A binder for this site faced a mixed chemical problem. The surface, mostly helical, exposed greasy methionine, leucine and valine side chains right beside an arginine, serines and stretches of polar backbone. Covering the greasy part meant taking water away from the polar part, and polar groups that lose their water generally need new partners.

The target was a phosphocarrier protein from Eggerthellaceae: MFSEKVTLVNPQGFHMRPASLIVAEVGKHDATVTIVRDGNEIPGNSLMAMMAAGIKCGEEIEIRAEGPEEEAAGRAIVDFIASGMGD

The binder was a nanobody, which started from this sequence: DVQLVESGGGLVQAGGSLGLSCAASGTISSLNIMGWYRQAPGKQREMVATSLSTGFTDYADSAKGRFTISRDNAKNTVYLQMNSLKPEDTAVYYCNYLDLSAPPGEPDYWGQGTQVTVSS

Co-folded model of the target and the binder:
Amino acid sequence: MFSEKVTLVNPQGFHMRPASLIVAEVGKHDATVTIVRDGNEIPGNSLMAMMAAGIKCGEEIEIRAEGPEEEAAGRAIVDFIASGMGD
Amino acid sequence: DVQLVESGGGLVQAGGSLGLSCAASGTISSLNIMGWYRQAPGKQREMVATSLSTGFTDYADSAKGRFTISRDNAKNTVYLQMNSLKPEDTAVYYCNYLDLSAPPGEPDYWGQGTQVTVSS
Repeated sequence: MFSEKVTLVNPQGFHMRPASLIVAEVGKHDATVTIVRDGNEIPGNSLMAMMAAGIKCGEEIEIRAEGPEEEAAGRAIVDFIASGMGD
Repeated sequence: DVQLVESGGGLVQAGGSLGLSCAASGTISSLNIMGWYRQAPGKQREMVATSLSTGFTDYADSAKGRFTISRDNAKNTVYLQMNSLKPEDTAVYYCNYLDLSAPPGEPDYWGQGTQVTVSS
């Protein structure tokens, strides 16, 4: 299982565009991605759940990935978040 | 520019079905998300269903098991099949398009909406 913490650095945090890009990236990999915030698990393939969580700039979250491509999936998502999610 | 034209709204009795259509025209990116939102009088607009151009779909809890979003990429058209309709589904239904490859700050696009009325 891949597991790594990452902090959001973009001013708007998780909003529609970066959340949609995460869902798209997760779909490229044979792995299940889960976002963990304050012990709450958010499916990495659910736009609705990510938007409802409202994760903000400066929050630290954990990215978990499990499956044949867990390392690639987890690394891609962590690096995308760390880079500011295109913002 | 992107323009969205919704159709298929109307009046239907509770328990009935209705199909909505949204045709997108203009410069349509290969990486986009389209979706259906609704707004009842005096309520906030809420997300109903979304369709990523990569094939992923998602639904609000109120829509799961009753509504199905689908997409025809050749026509740049998204559909919402609504079954087992309830009076609380009464709202103006809006189509939305967002280009996911566009720079930050680029706006999403909205249709004018189509009225869905479910009578008891």

Residues are numbered sequentially along each chain, without an antibody numbering scheme. Every structure and every change in binding described here was predicted by a computer model, and none was observed in an experiment.

The first round tried D58N in the binder's CDR2. The aspartate hydrogen-bonded to the target's S46 and to the backbone of L47 and M48, and it also rested against M48. With D58N, the binder was predicted to hold the target far less tightly, and the model could not place it with confidence. Asparagine is nearly the same shape, but it has no charge and trades an accepting oxygen for a donating NH2. That suggested the spot wanted a carboxylate, a natural partner for backbone NH groups where a helix begins.

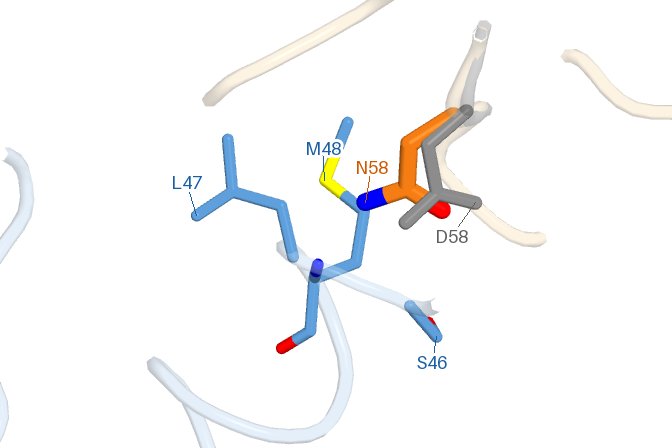
D58N laid onto the earlier design's pose near target S46, L47 and M48, with the old side chain in gray, the new one in orange and target residues in blue. Only one of the repeated predictions is pictured each time, with dashes for its possible hydrogen bonds; the text goes by what most predictions agree on, which may be fewer bonds.

Round two combined D58P, at the same hydrogen-bonding aspartate, with P103G in CDR3, where the proline only grazed the target's R17. Introduced into the starting design, the pair produced a large loss in predicted binding. Again no reliable pose emerged. Proline's side chain cannot hydrogen-bond, so losing the carboxylate was the likely cause, though a looser CDR3 could have contributed.

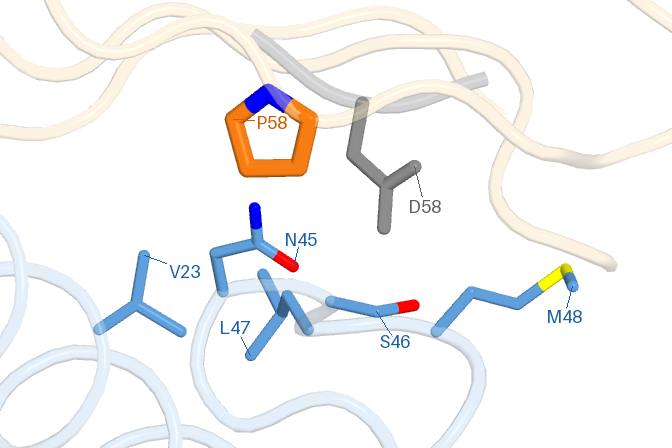
D58P with target V23, N45, S46, L47 and M48.

Round three brought L98F/L100I to CDR3. Both leucines lay against the target's R17, and L100 also touched S20. The computed effect was unfavorable for binding. F98 reached the target's M16 as well as R17, while I100 left R17 and sat on S20 and L21. The binder's P104 moved onto R17, but D99 and E106 lost their backbone hydrogen bonds to it. The new shapes may have disturbed the loop's hold on the arginine, though neither swap could be blamed alone.

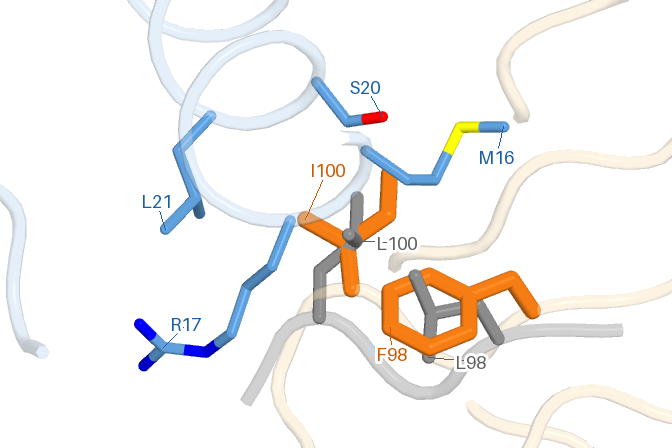
L98F/L100I with target M16, R17, S20 and L21.

Round four tested Y59R, at a CDR2 tyrosine that just brushed the target's M48. Upon this swap, the complex was predicted to form about as readily. The arginine made the same glancing contact, so this position seemed to contribute little with either side chain.

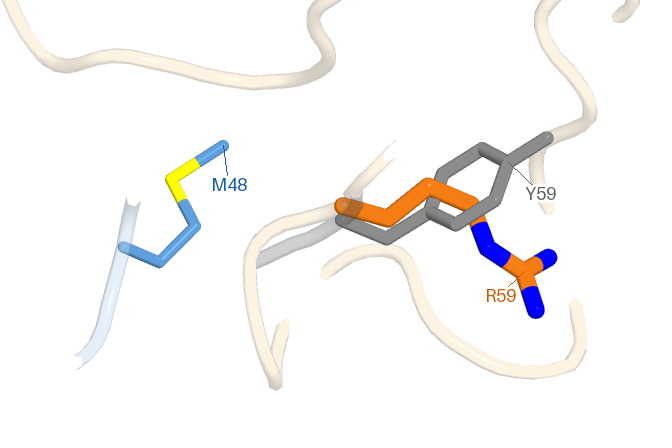
Y59R beside target M48.

In round five the swap was S30R, at a CDR1 serine with no lasting contact with the target. It appeared inconsequential for predicted binding. The longer, charged side chain found no partner either, and the starting design remained the one to beat.

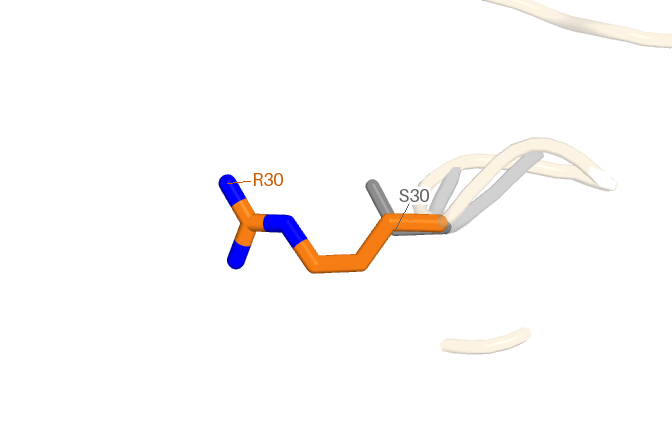
S30R, with no target residue close enough to be drawn.

Round six paired I33L in CDR1 with A102G in CDR3. The isoleucine sat on the target's S20, and the alanine hydrogen-bonded to R17 through its backbone. With I33L/A102G, the binder was predicted to bind more tightly, and this became the best design so far. L33 now lay against the target's M16 and L47, more suitable company for a hydrocarbon than a serine. G102 kept the backbone bond to R17, and the binder's L100 gained one as E106 lost its own. Better hydrophobic packing or a more pliable loop could each have explained the gain, and both swaps were carried forward.

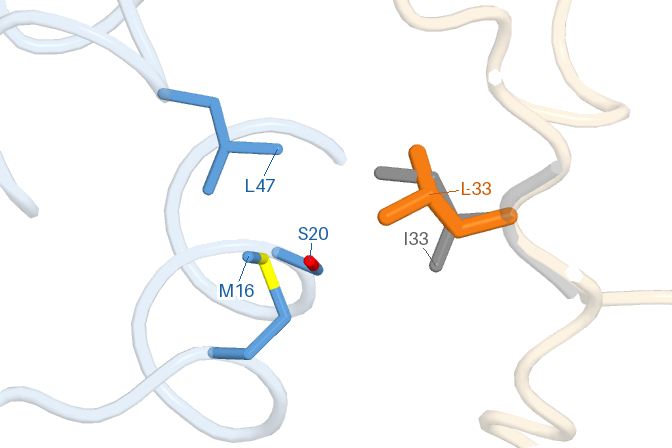
I33L with target M16, S20 and L47.

Round seven tried L52R/G102L. The CDR2 leucine covered the target's V23 and A24, and the new glycine made its backbone bond to R17. Added to the best design so far, the pair caused a steep loss in predicted binding, leaving no trustworthy pose. A long, charged arginine would plausibly fit badly on that small nonpolar patch, but a leucine at 102 might also have hindered the loop.

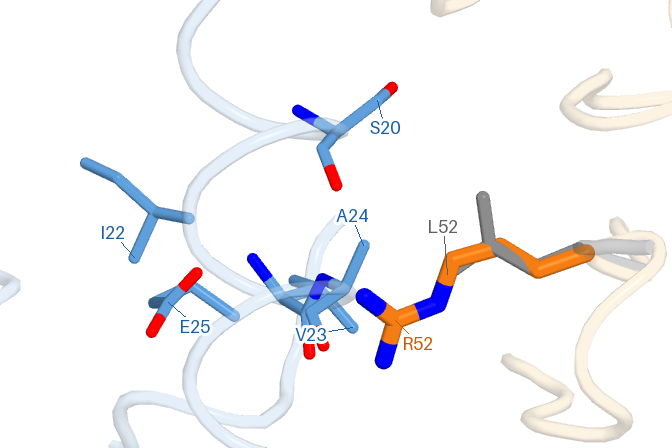
L52R laid onto the earlier design's pose, with target S20, I22, V23, A24 and E25.

Round eight made D58F/G102A, changing the aspartate bonded to the target's S46, L47 and M48 and the glycine bonded to R17. The modelled effect was strongly unfavorable, and the binder could not be positioned with confidence. Alanine at 102 had worked in the starting pose, so suspicion fell mainly on the phenylalanine, whose bulky ring could replace none of the aspartate's hydrogen bonds.

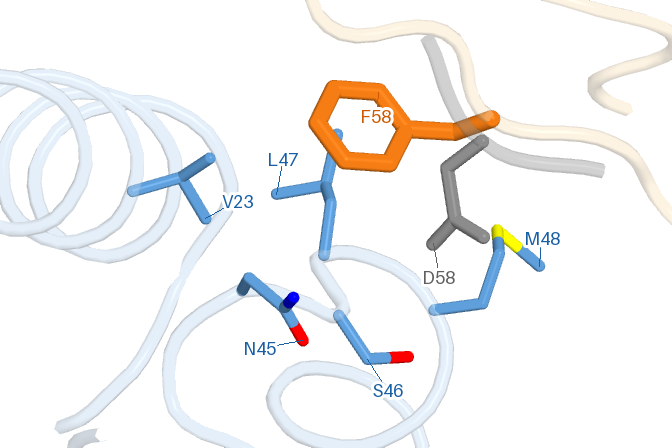
D58F with target V23, N45, S46, L47 and M48.

Round nine tested S101R, at a CDR3 serine that skimmed the target's R17. After the swap, the complex was expected to form about as readily as before. R101 also hardly met R17, probably leaving the two positive charges too far apart to matter.

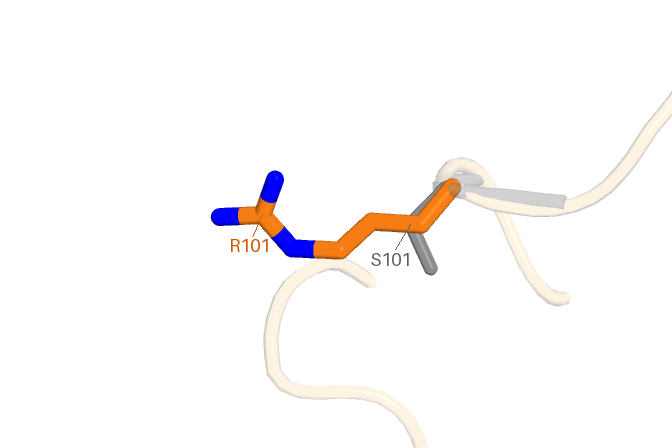
S101R, with no target residue near enough to be drawn.

Round ten turned to F56I in CDR2. The phenylalanine had originally touched the target's V23, G27 and N45, but by now rested only on V23. F56I appeared beneficial to predicted binding, and it joined I33L/A102G in the best design so far. The isoleucine rested on the same valine, so the contacts did not explain the gain. Perhaps a compact aliphatic side chain fitted there more comfortably than a ring.

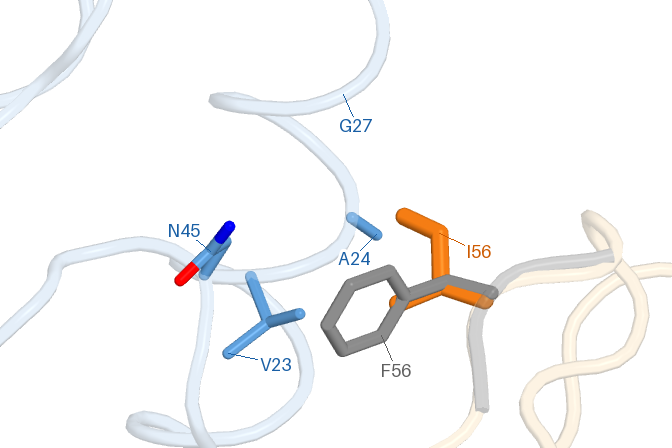
F56I with target V23, A24, G27 and N45.

Round eleven made S30R on this updated design, where the serine still had no steady partner on the target. With the swap, the binder was predicted to bind about as tightly. The arginine again stayed clear of the interface.

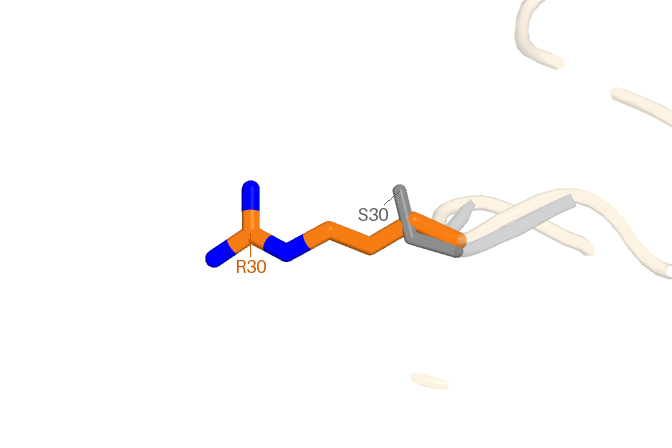
S30R, with no target residue within drawing range.

Round twelve revisited D58N. The aspartate retained its hydrogen bonds to the target's S46 and the L47 and M48 backbone, and it nestled against S46 and M48. Placed in the best design so far, D58N produced a large computed loss in binding, with no dependable pose. The gains elsewhere evidently could not make up for the missing carboxylate.

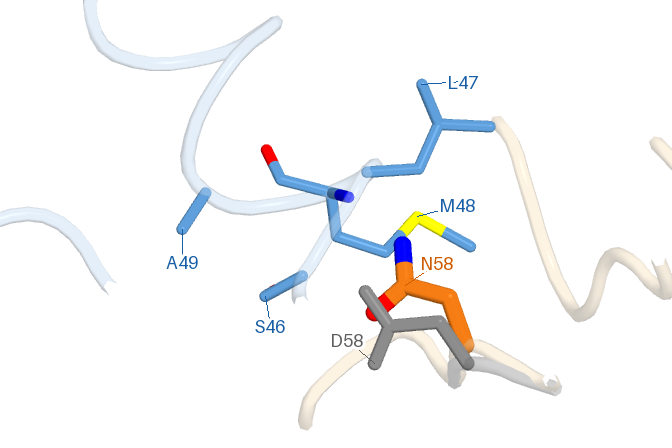
D58N laid onto the earlier design's pose, with target S46, L47, M48 and A49.

Round thirteen combined S29A/S30R, at neighboring CDR1 serines that made no persistent contact with the target. The predicted effect was neutral. Neither replacement engaged the target, which suggested that this stretch lay outside the working interface.

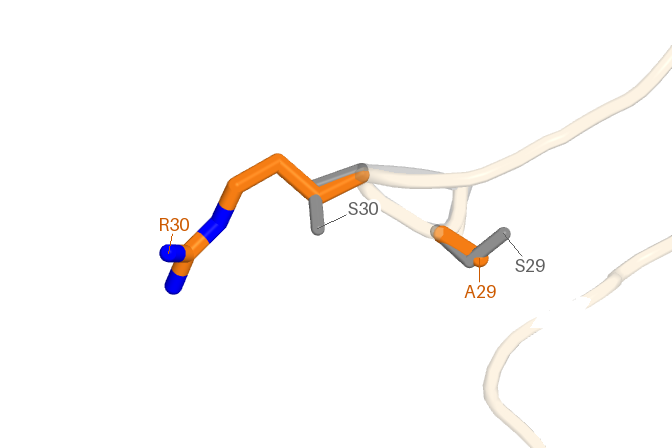
S29A/S30R, with no target residue close enough to be drawn.

Round fourteen tried L98G, at the CDR3 leucine that now lay across the target's M16 and R17. Upon L98G, the modelled complex formed less readily. Glycine made no steady contact, and the binder's L100 also came off the target's L21. The leucine had probably both covered nonpolar surface and helped hold the loop in place.

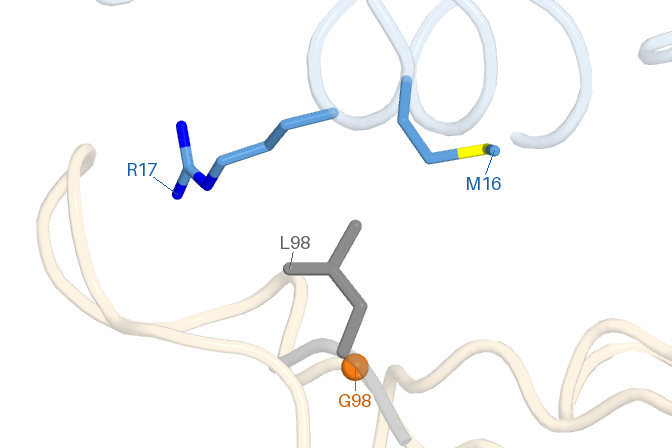
L98G with target M16 and R17.

Round fifteen paired L33V with D58E. The leucine touched the target's M16 and L47, and the aspartate bonded to S46 and the L47 and M48 backbone. Together the swaps appeared to make little difference to predicted binding, and they were not kept. E58 reproduced the aspartate's hydrogen bonds and packing. The shorter V33 reached only M16, while the binder's framework residue M47 picked up contact with the target's L47. Set beside the asparagine results, this suggested that charge mattered more at 58 than exact length.

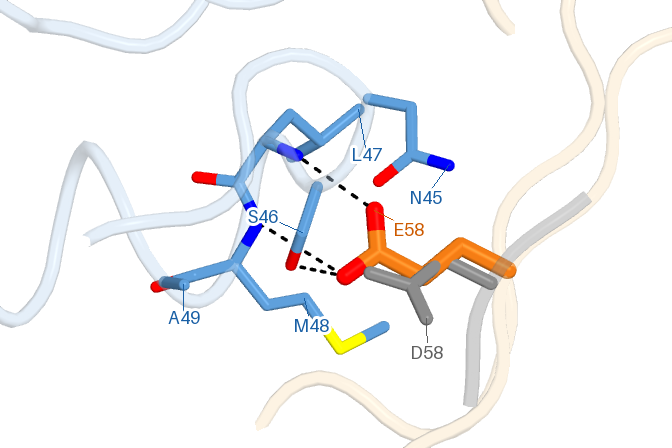
D58E with target N45, S46, L47, M48 and A49.

Round sixteen made L31T/L52V. L31, in CDR1, lightly touched the target's L21 and A24, and L52 covered V23 and A24. With this pair, the binder was predicted to bind much less tightly. T31 grazed only A24, while V52 kept both of its partners. The binder's I56 gained contact with the target's G27 and N45, and its L100 lost its packing against R17. The smaller side chains may have let the binder shift, but these modest changes did not fully account for so large a drop.

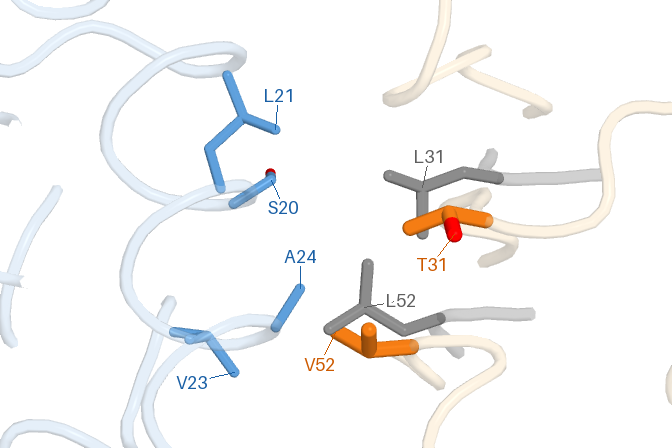
L31T/L52V with target S20, L21, V23 and A24.

Round seventeen tested S29A alone, at a serine without a steady target contact. Introduced into the best design so far, it produced no net change in predicted binding. The alanine stayed off the target too, so the hydroxyl seemed dispensable.

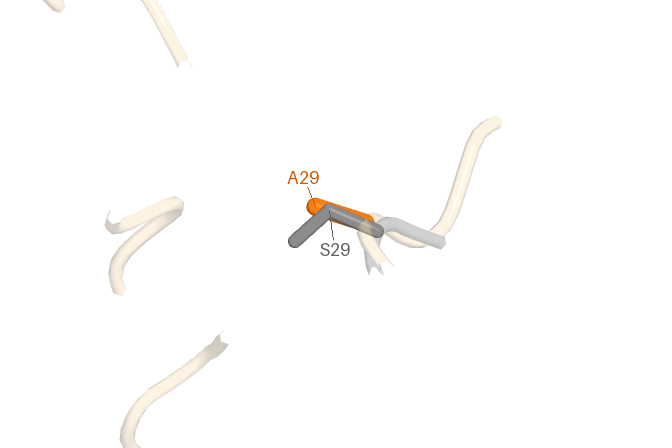
S29A, with no target residue near enough to be drawn.

Round eighteen brought L98Y/G102P to CDR3, where the leucine lay on the target's M16 and R17 and the glycine's backbone bonded to R17. The computed effect was unfavorable. Y98 kept both contacts, but P102 lost the hydrogen bond and scarcely reached R17. The binder's S101 formed a backbone bond to R17 instead, and P104 moved from the target's G86 to R17. Proline's rigidity may have reshaped the loop, although the tyrosine's bulk could have shared the blame.

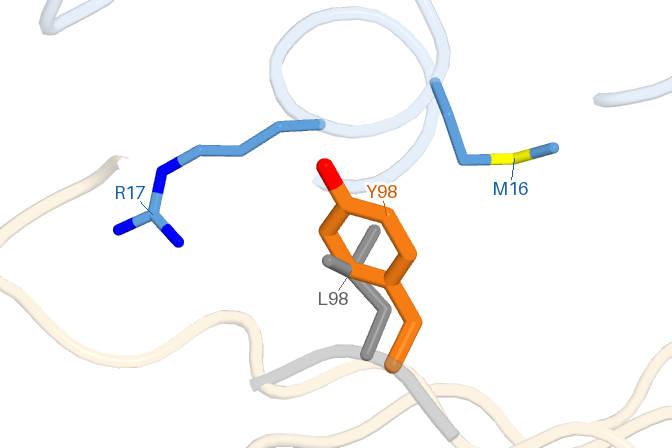
L98Y with target M16 and R17.

The best design overall was therefore the one from round ten, carrying I33L/F56I/A102G. It was predicted to bind far better than the start, though its modelled interface was only moderately confident.

Its sequence was: DVQLVESGGGLVQAGGSLGLSCAASGTISSLNLMGWYRQAPGKQREMVATSLSTGITDYADSAKGRFTISRDNAKNTVYLQMNSLKPEDTAVYYCNYLDLSGPPGEPDYWGQGTQVTVSS

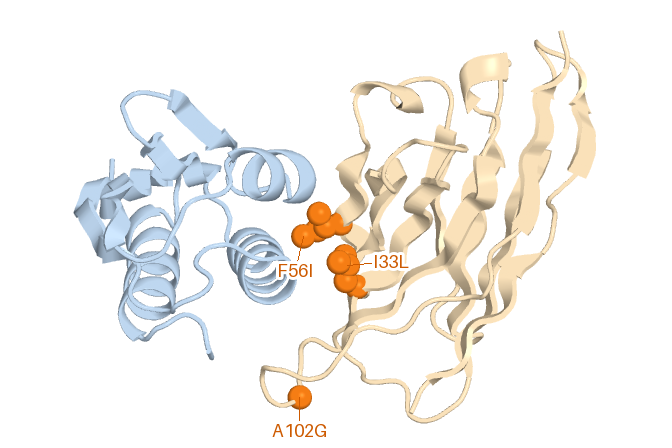
The whole final complex, with the target in pale blue, the binder in pale orange and the side chains that differ from the start as orange spheres.

So what did this target want? Above all, the predictions favored a carboxylate at binder position 58, facing the target's S46 and the backbone of L47 and M48. Aspartate served, and glutamate was tolerated alongside L33V, whereas every design with asparagine, proline or phenylalanine there lost its pose.

Around that anchor, they favored medium-sized aliphatic side chains: leucine at 33 against the target's M16 and L47, leucine at 52 on V23 and A24, and isoleucine rather than phenylalanine at 56 on V23. The binder's M47 and T50, never varied, completed the cover over the target's M16, L47, M48 and M51.

At the target's R17, they favored leucines at binder positions 98 and 100, with backbone hydrogen bonds from 100 and from a small residue at 102. Glycine at 98 was worth avoiding. So, on the less certain evidence of paired swaps, were aromatic rings at 98, leucine or proline at 102, arginine at 52, and shrinking 31 and 52 together. The swaps tried at binder positions 29, 30, 59 and 101, at or beyond the rim of the interface, left predicted binding about where it was.